Side-chain changes at the interface of a nanobody with MraZ

The starting design is a nanobody of 114 residues that sits against the transcriptional regulator MraZ from Anaerococcus, using its three CDR loops and part of its framework. All structures and binding effects described here are computed predictions, and none is an experimental finding.

The target sequence is: MFLGEFTHKLDSKNRIMIPSEFRNDLGEEFYITKGPENSLVIYTKDEFERQSLRLDELVNENKKNRAIKRLFFSSTIKTSFDKQGRVLLNKNLRDYAHIESEAMIIGNNLTIEIWDLDLWQEYINEVEVNLSDIMDD

The starting nanobody sequence is: QVQLVESGGGLVQVGGSLRLSCVVSGSDFSESVVGWYRQAPGKRREMVADINSSDNIIYAGSVKGRFTISRDNAKKTSYLQMNNVKPEDTGVYYCRLANRGSYWGQGTQVTVSS

Backbone model:
Amino acid sequence: MFLGEFTHKLDSKNRIMIPSEFRNDLGEEFYITKGPENSLVIYTKDEFERQSLRLDELVNENKKNRAIKRLFFSSTIKTSFDKQGRVLLNKNLRDYAHIESEAMIIGNNLTIEIWDLDLWQEYINEVEVNLSDIMDD
Amino acid sequence: QVQLVESGGGLVQVGGSLRLSCVVSGSDFSESVVGWYRQAPGKRREMVADINSSDNIIYAGSVKGRFTISRDNAKKTSYLQMNNVKPEDTGVYYCRLANRGSYWGQGTQVTVSS
Repeated sequence: MFLGEFTHKLDSKNRIMIPSEFRNDLGEEFYITKGPENSLVIYTKDEFERQSLRLDELVNENKKNRAIKRLFFSSTIKTSFDKQGRVLLNKNLRDYAHIESEAMIIGNNLTIEIWDLDLWQEYINEVEVNLSDIMDD
Repeated sequence: QVQLVESGGGLVQVGGSLRLSCVVSGSDFSESVVGWYRQAPGKRREMVADINSSDNIIYAGSVKGRFTISRDNAKKTSYLQMNNVKPEDTGVYYCRLANRGSYWGQGTQVTVSS
């Protein structure tokens, strides 16, 4: 279970600190890929395998399904922490998420997400303004 | 030393147009994310538009379709074309450069009058 918000800076070698609260549950090897709203998503090994099985059930003759599967698997990296709990974000991921300075790292129960700090603040401010409308259903 | 200088602000009538410029010195401009932010009196600074080194663009919903961000790497300059401006576009507009750090300009005032 991943919970909370944590702000960290991208270092000069393009590494970002993963909050110590997340590291034990994340494990030694994990996966990073492109998420919605220009975010990045971190999957544990077990959650990545579950997600991969769900995507493999999509019908390949469907153009939309092929695009989703190709984007997901082609942008995924398998990685691990360094001794200081940092992970390298490659250029493809940084370009997608517009991360070059400060990032917001959030828990989303089964996954972790990494956002550019300013983009996260814009997103969450919009959600909070509309929270009553969102929760009415 | 990284410096960002915004220009092009001023008074503009509702429905009018204005073009803001941000000239950057002392950085690897071509490898940077360039953003425009604004702050109205009594409000938080908010993102308006953002363009990365690969020319991928993000707009705030409130300006999409009316504003256009661009960059010219040869001139180390970003532009914000503001069309069909509204009273709620009034504020101080800041240029941001993100490259191993976050750098901000001093801001340029945009005032939309009826």

Numbering is sequential along each chain and follows no antibody scheme. The nanobody's Val33 in CDR1 and Asp50, Asn52 and Ile58 in CDR2 gather around target His98. In CDR3, Arg96 pairs with target Asp116 and Asp118, while Arg100 reaches target Ser12, Asn14 and Glu100. From the framework, Tyr37 rests on target Asp118 and Arg44 hydrogen-bonds to target Asn125. This design is the initial running best, and each variant is built on the running best of the moment.

The first variant, D50Y+N52H, alters CDR2, where Asp50 hydrogen-bonds to target His98, and Asn52 lies against that histidine while bonding to the backbone of target Asp95. Under these changes, the interface is predicted to become weaker. The variant cannot be placed reliably, so its contacts are unknown. Two rings may crowd a space suited to short polar side chains, though neither can be blamed alone.

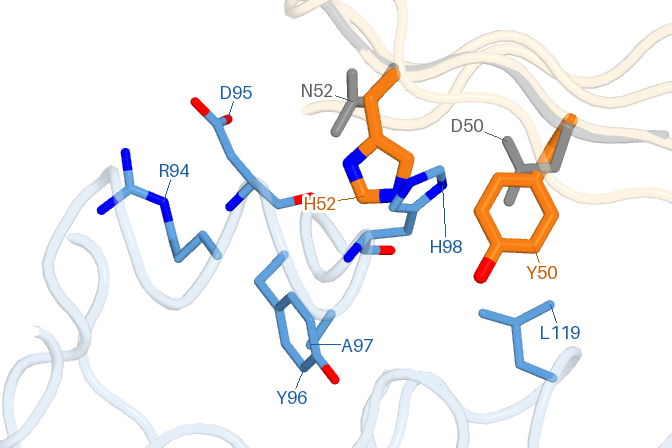
D50Y+N52H laid onto the earlier pose near target Asp95 and His98, with old side chains gray, new ones orange and target residues blue. Throughout, dashed lines are the polar contacts of just the one model drawn; the text goes by what most predictions agree on, which may be fewer bonds.

S53F+G101R replaces Ser53 in CDR2, which grazes target Lys91 and Asp95, and Gly101 in CDR3, which grazes target Ser101. If the pair is introduced, the predicted verdict for binding is impairment. No dependable pose emerges. Both changes add considerable bulk, so these lightly engaged positions may have little room to spare.

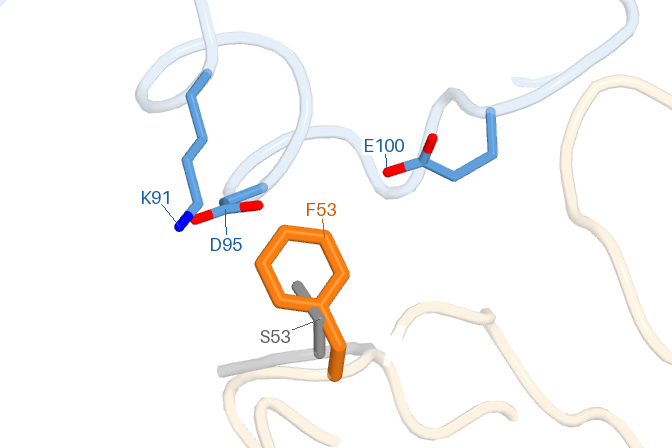
S53F with target Lys91, Asp95 and Glu100.

In E31D+N52K, CDR1 gives up Glu31, which only brushes target Glu100, and CDR2 gives up Asn52, the partner of target Asp95 and His98. Of the two, the running best and this variant, the better predicted binder is the running best. The variant's placement is uncertain. Lysine might seem suited to an acidic neighbourhood, but it probably cannot reproduce asparagine's short link to the target backbone.

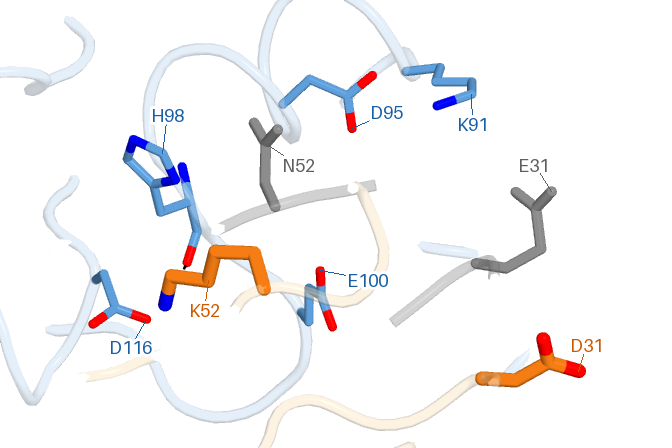
E31D+N52K with target Lys91, Asp95, His98 and Glu100.

V33T+N56E changes binder Val33, which rests against target His98 and Glu100, and binder Asn56, at the fringe of target Asp95 and His98. The modelled interface becomes weaker, with no trustworthy pose. Threonine may spoil a nonpolar contact, or the new glutamate may be repelled by target Asp95.

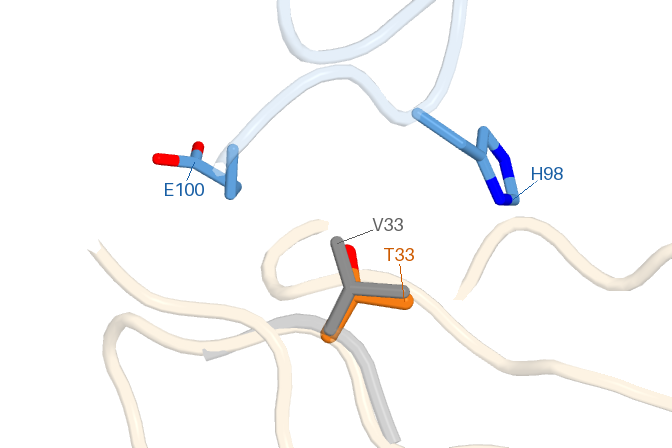
V33T laid onto the earlier pose beside target His98 and Glu100.

S102T adds a methyl group to CDR3 Ser102, which scarcely meets target Ser101. With it, the computed verdict is improvement, and the variant becomes the running best. Thr102 hydrogen-bonds to target Ser101, and the backbone of framework Met47 gains a hydrogen bond to target Glu122. The branched side chain plausibly holds its hydroxyl in a better orientation toward the target strand.

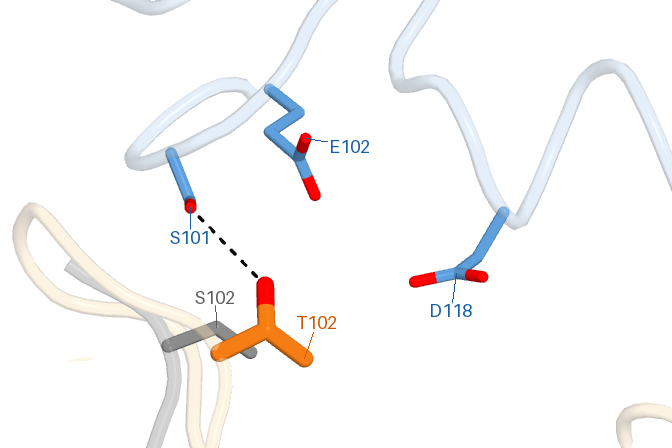
S102T with target Ser101, Glu102 and Asp118.

E31H+R100D alters binder Glu31, in faint contact with target Lys91 and Glu100, and binder Arg100. The arginine lies against target Ser12, hydrogen-bonds to target Asn14, and holds target Glu100 by both backbone pairing and a salt bridge. Between this variant and the running best, the prediction favors the running best by far. No reliable pose is found, but reversing the charge at position 100 probably turns attraction to target Glu100 into repulsion.

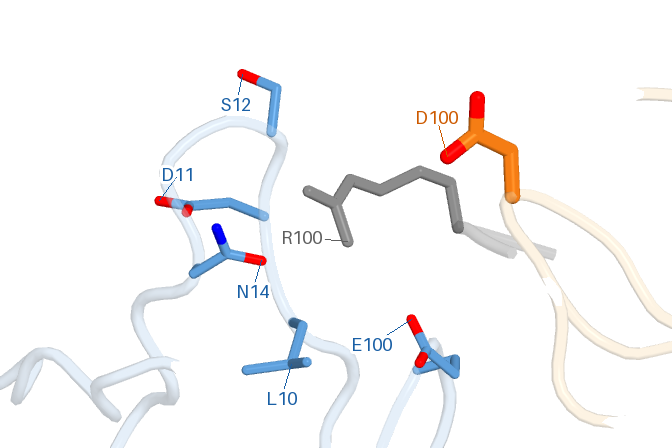
R100D with target Asp11, Ser12, Asn14 and Glu100.

V34I+R100G removes that same arginine side chain and enlarges CDR1 Val34, which has no steady contact with the target. Under these changes, the interface is expected to become much weaker. The binding mode is unresolved. Glycine offers no charge and may loosen the loop, although a contribution from Ile34 cannot be excluded.

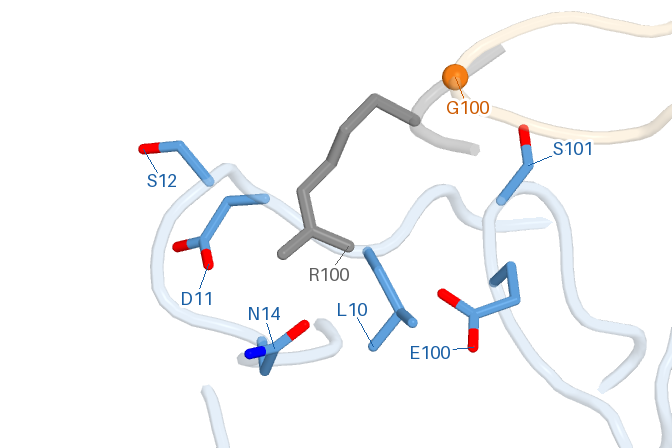
R100G with target Ser12, Asn14, Glu100 and Ser101.

S54N+R100K changes CDR2 Ser54, which hydrogen-bonds to target Asp95, and again Arg100, the link to target Ser12, Asn14 and Glu100. If these are introduced, binding is predicted to improve, and both are carried forward. Asn54 keeps the bond to Asp95, while Lys100 retains the arginine's interactions and also lies against target Leu10 and Asp11. The slimmer cation may fit this target loop more closely, but the gain belongs to the pair.

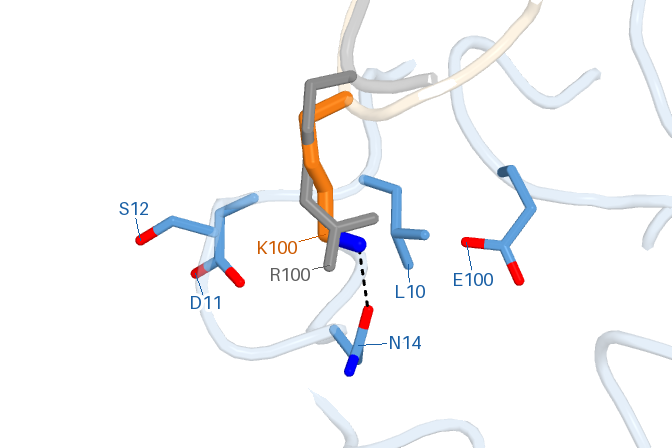
R100K with target Leu10, Asp11, Ser12, Asn14 and Glu100.

E31Y+G101R replaces binder Glu31, now salt-bridged to target Lys91, and binder Gly101, whose backbone now bonds to target Ser101. Of the two designs, the running best is much the better predicted binder. The variant has no dependable placement. Tyrosine cannot keep the salt bridge, and a second setback involving G101R suggests that glycine permits a close approach, though that change is not isolated in either case.

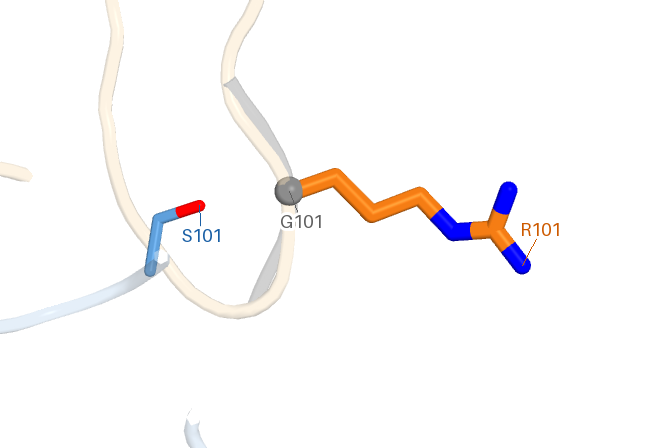
G101R laid onto the earlier pose beside target Ser101.

V33N+R96E changes binder Val33, against target His98 and Glu100, and binder Arg96, salt-bridged to target Asp116 and Asp118. The computed interface becomes far weaker, and the pose is uncertain. A glutamate facing two aspartates is the likely difficulty, perhaps compounded by a polar amide in place of valine.

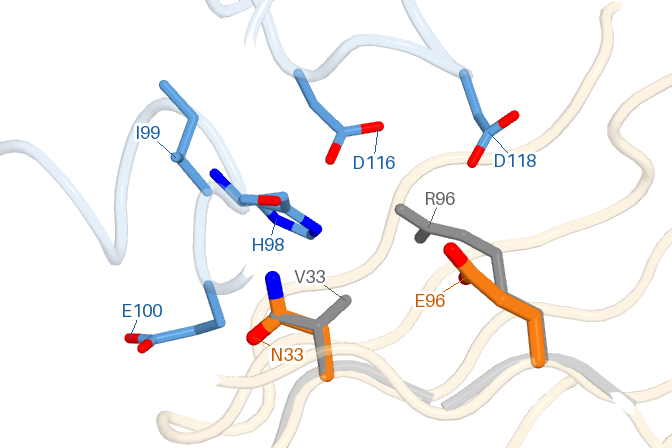
V33N+R96E laid onto the earlier pose with target His98, Glu100, Asp116 and Asp118.

N99R puts a positive charge at CDR3 Asn99, which only skims target Glu100. The predicted verdict is impairment. Arg99 does form a salt bridge with Glu100, and the backbone of binder Asn56 gains a bond to target His98. However, binder Lys100 loses its contacts with target Asp11, Ser12 and Asn14. The new ion pair seems to displace a neighbour whose interactions are worth more.

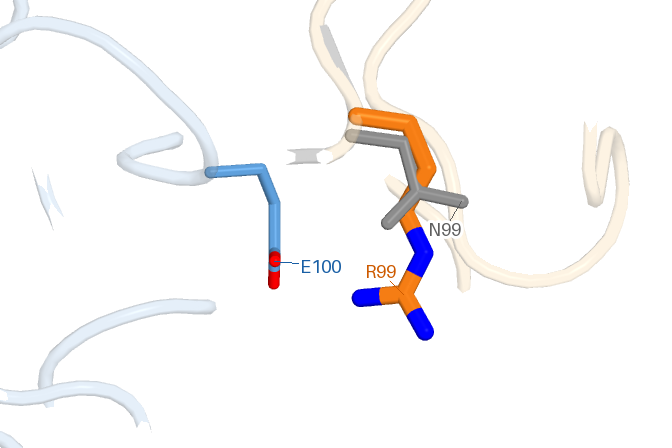
N99R with target Glu100.

N56Q+R96K lengthens binder Asn56, on the edge of target Asp95 and His98, and exchanges the arginine paired with target Asp116 and Asp118. Of the two designs, the better predicted binder is the variant, which becomes the running best. Lys96 keeps the salt bridges, Gln56 remains peripheral while also brushing target Tyr96, and binder Lys100 gains a backbone hydrogen bond to target Ser101. CDR3 may settle a little better, but the contacts do not clearly explain the gain.

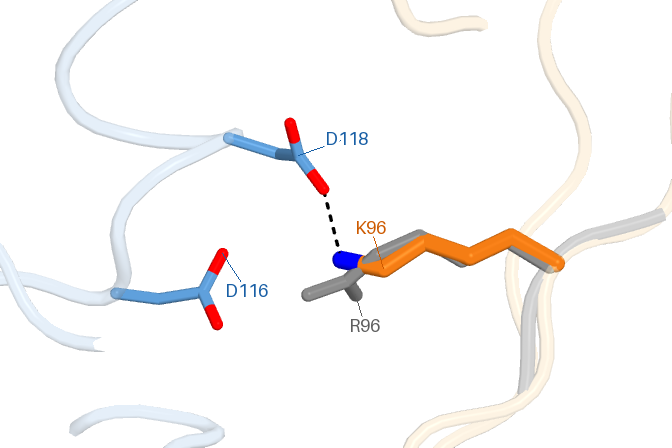
R96K with target Asp116 and Asp118.

I58H+K100R replaces CDR2 Ile58, which rests on target Asn38 and His98, and binder Lys100, which spans target Asp11, Ser12, Asn14, Glu100 and Ser101. Under these changes, the interface is predicted to become much weaker. No reliable pose results. Since arginine serves at position 100 in earlier designs, the loss of isoleucine's hydrophobic surface is the likelier cause, although arginine may suit the altered loop less well.

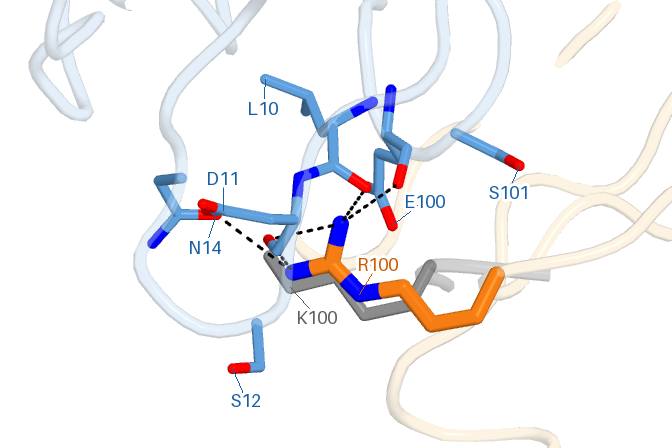
K100R with target Asp11, Ser12, Asn14, Glu100 and Ser101.

I58S+K100H changes the same two residues, with the same contacts at stake. If it is introduced, the computed verdict is severe impairment. The variant cannot be positioned with confidence. Serine probably covers less of target Asn38 and His98, while histidine, shorter than lysine and mostly neutral, is a poor partner for target Glu100.

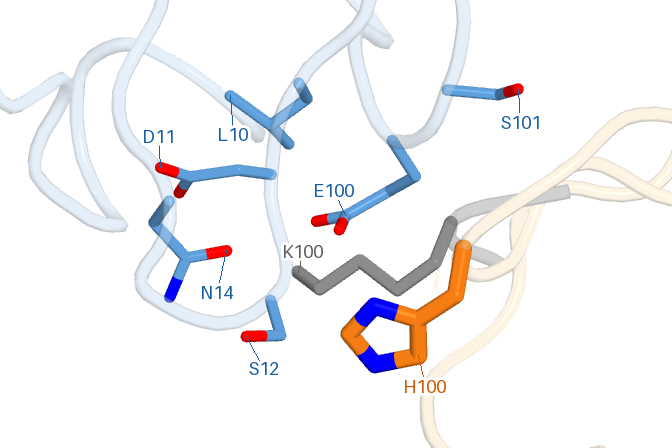
K100H laid onto the earlier pose with target Ser12, Asn14 and Glu100.

T102E replaces binder Thr102, which by now hydrogen-bonds to target Ser101 and Glu102. In this comparison, the running best is by far the better modelled binder. The nanobody shifts, and its new glutamate bonds to target Asn24 instead. Binder Met47 loses its hold on target Leu119 and Glu122, and binder Lys96 its salt bridge to target Asp116. Repulsion from target Glu102 and nearby acids plausibly drives the movement.

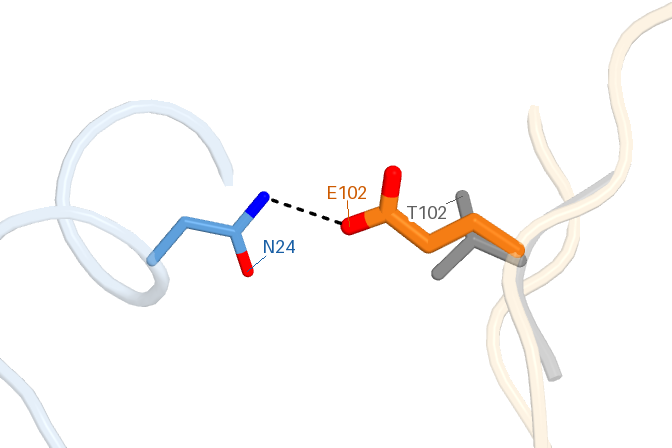
T102E with target Asn24, the old binder laid onto the new pose.

N52Y+A98Y changes binder Asn52, still engaged with target His98 and the Asp95 backbone, and CDR3 Ala98, which sits against target Glu100. The interface is expected to become far weaker, and no credible pose is obtained. Either tyrosine may be too large for its site.

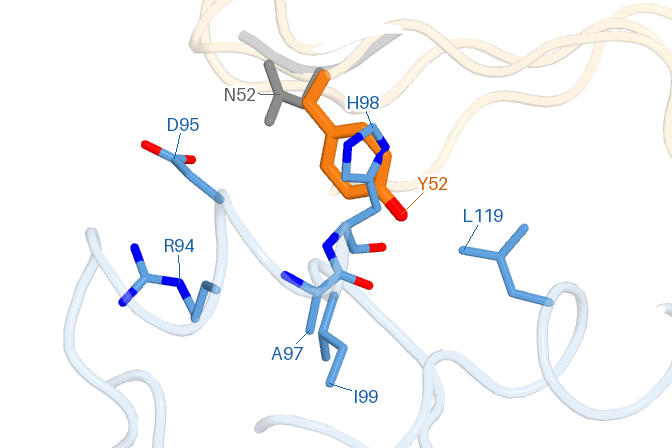
N52Y laid onto the earlier pose near target Arg94, Asp95 and His98.

N52L alters that asparagine alone, at its contact with target Asp95 and His98. The predicted verdict is a large impairment, again without a dependable pose. Leucine is similar in size, but its side chain cannot hydrogen-bond, which suggests that the amide's link to the target backbone matters. The histidine, lysine and tyrosine variants are consistent with a need for both that bond and a compact shape.

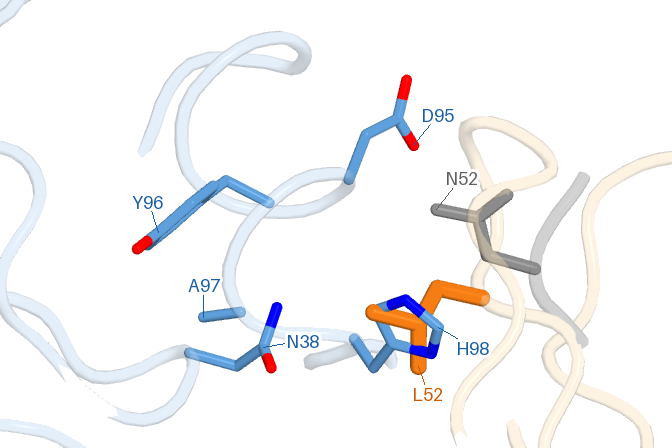
N52L laid onto the earlier pose near target Asn38, Asp95 and His98.

The best design overall therefore carries S54N+N56Q+R96K+R100K+S102T. It is predicted to bind far better than the starting design, although its modelled interface is only moderately certain.

Its sequence is: QVQLVESGGGLVQVGGSLRLSCVVSGSDFSESVVGWYRQAPGKRREMVADINSNDQIIYAGSVKGRFTISRDNAKKTSYLQMNNVKPEDTGVYYCKLANKGTYWGQGTQVTVSS

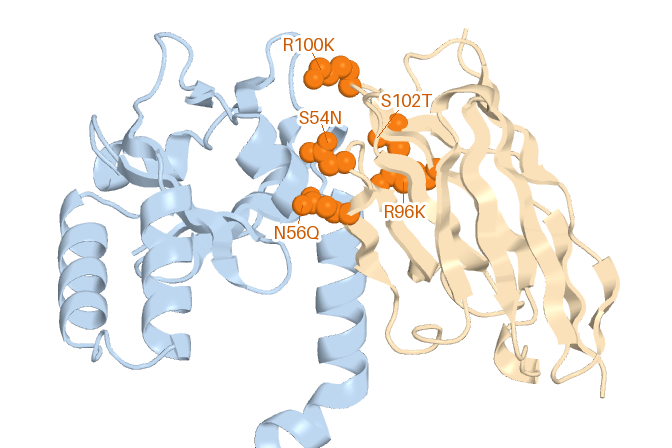
The whole final complex, with the target pale blue, the binder pale orange and side chains that differ from the start as orange spheres.

On this largely acidic face of MraZ, the predictions favor well-placed positive charges in CDR3. Binder position 96 faces target Asp116 and Asp118, and position 100 links target Glu100 to the region around target Ser12. The best design has lysine at both, though each arrives with a companion change. Threonine at binder position 102, bonding to target Ser101 and Glu102, is the one gain traced to a single change. Around target His98 and Asp95, the predictions favor asparagine at binder position 52 and, on less direct evidence, hydrophobic Val33 and Ile58 with short polar side chains at 50 and 54. Framework Tyr37, Arg44 and Met47 complete the interface along the target helix from Asp118 to Asn125.

The predictions disfavor acidic side chains at binder positions 96, 100 and 102 and bulky ones at 50, 52, 53, 98 and 101, though much of this evidence comes from paired changes. Extra positive charge is also unfavorable where it disturbs existing contacts, as it appears to at position 99. What they reward is conservative substitution that keeps each position's chemistry while adjusting its fit.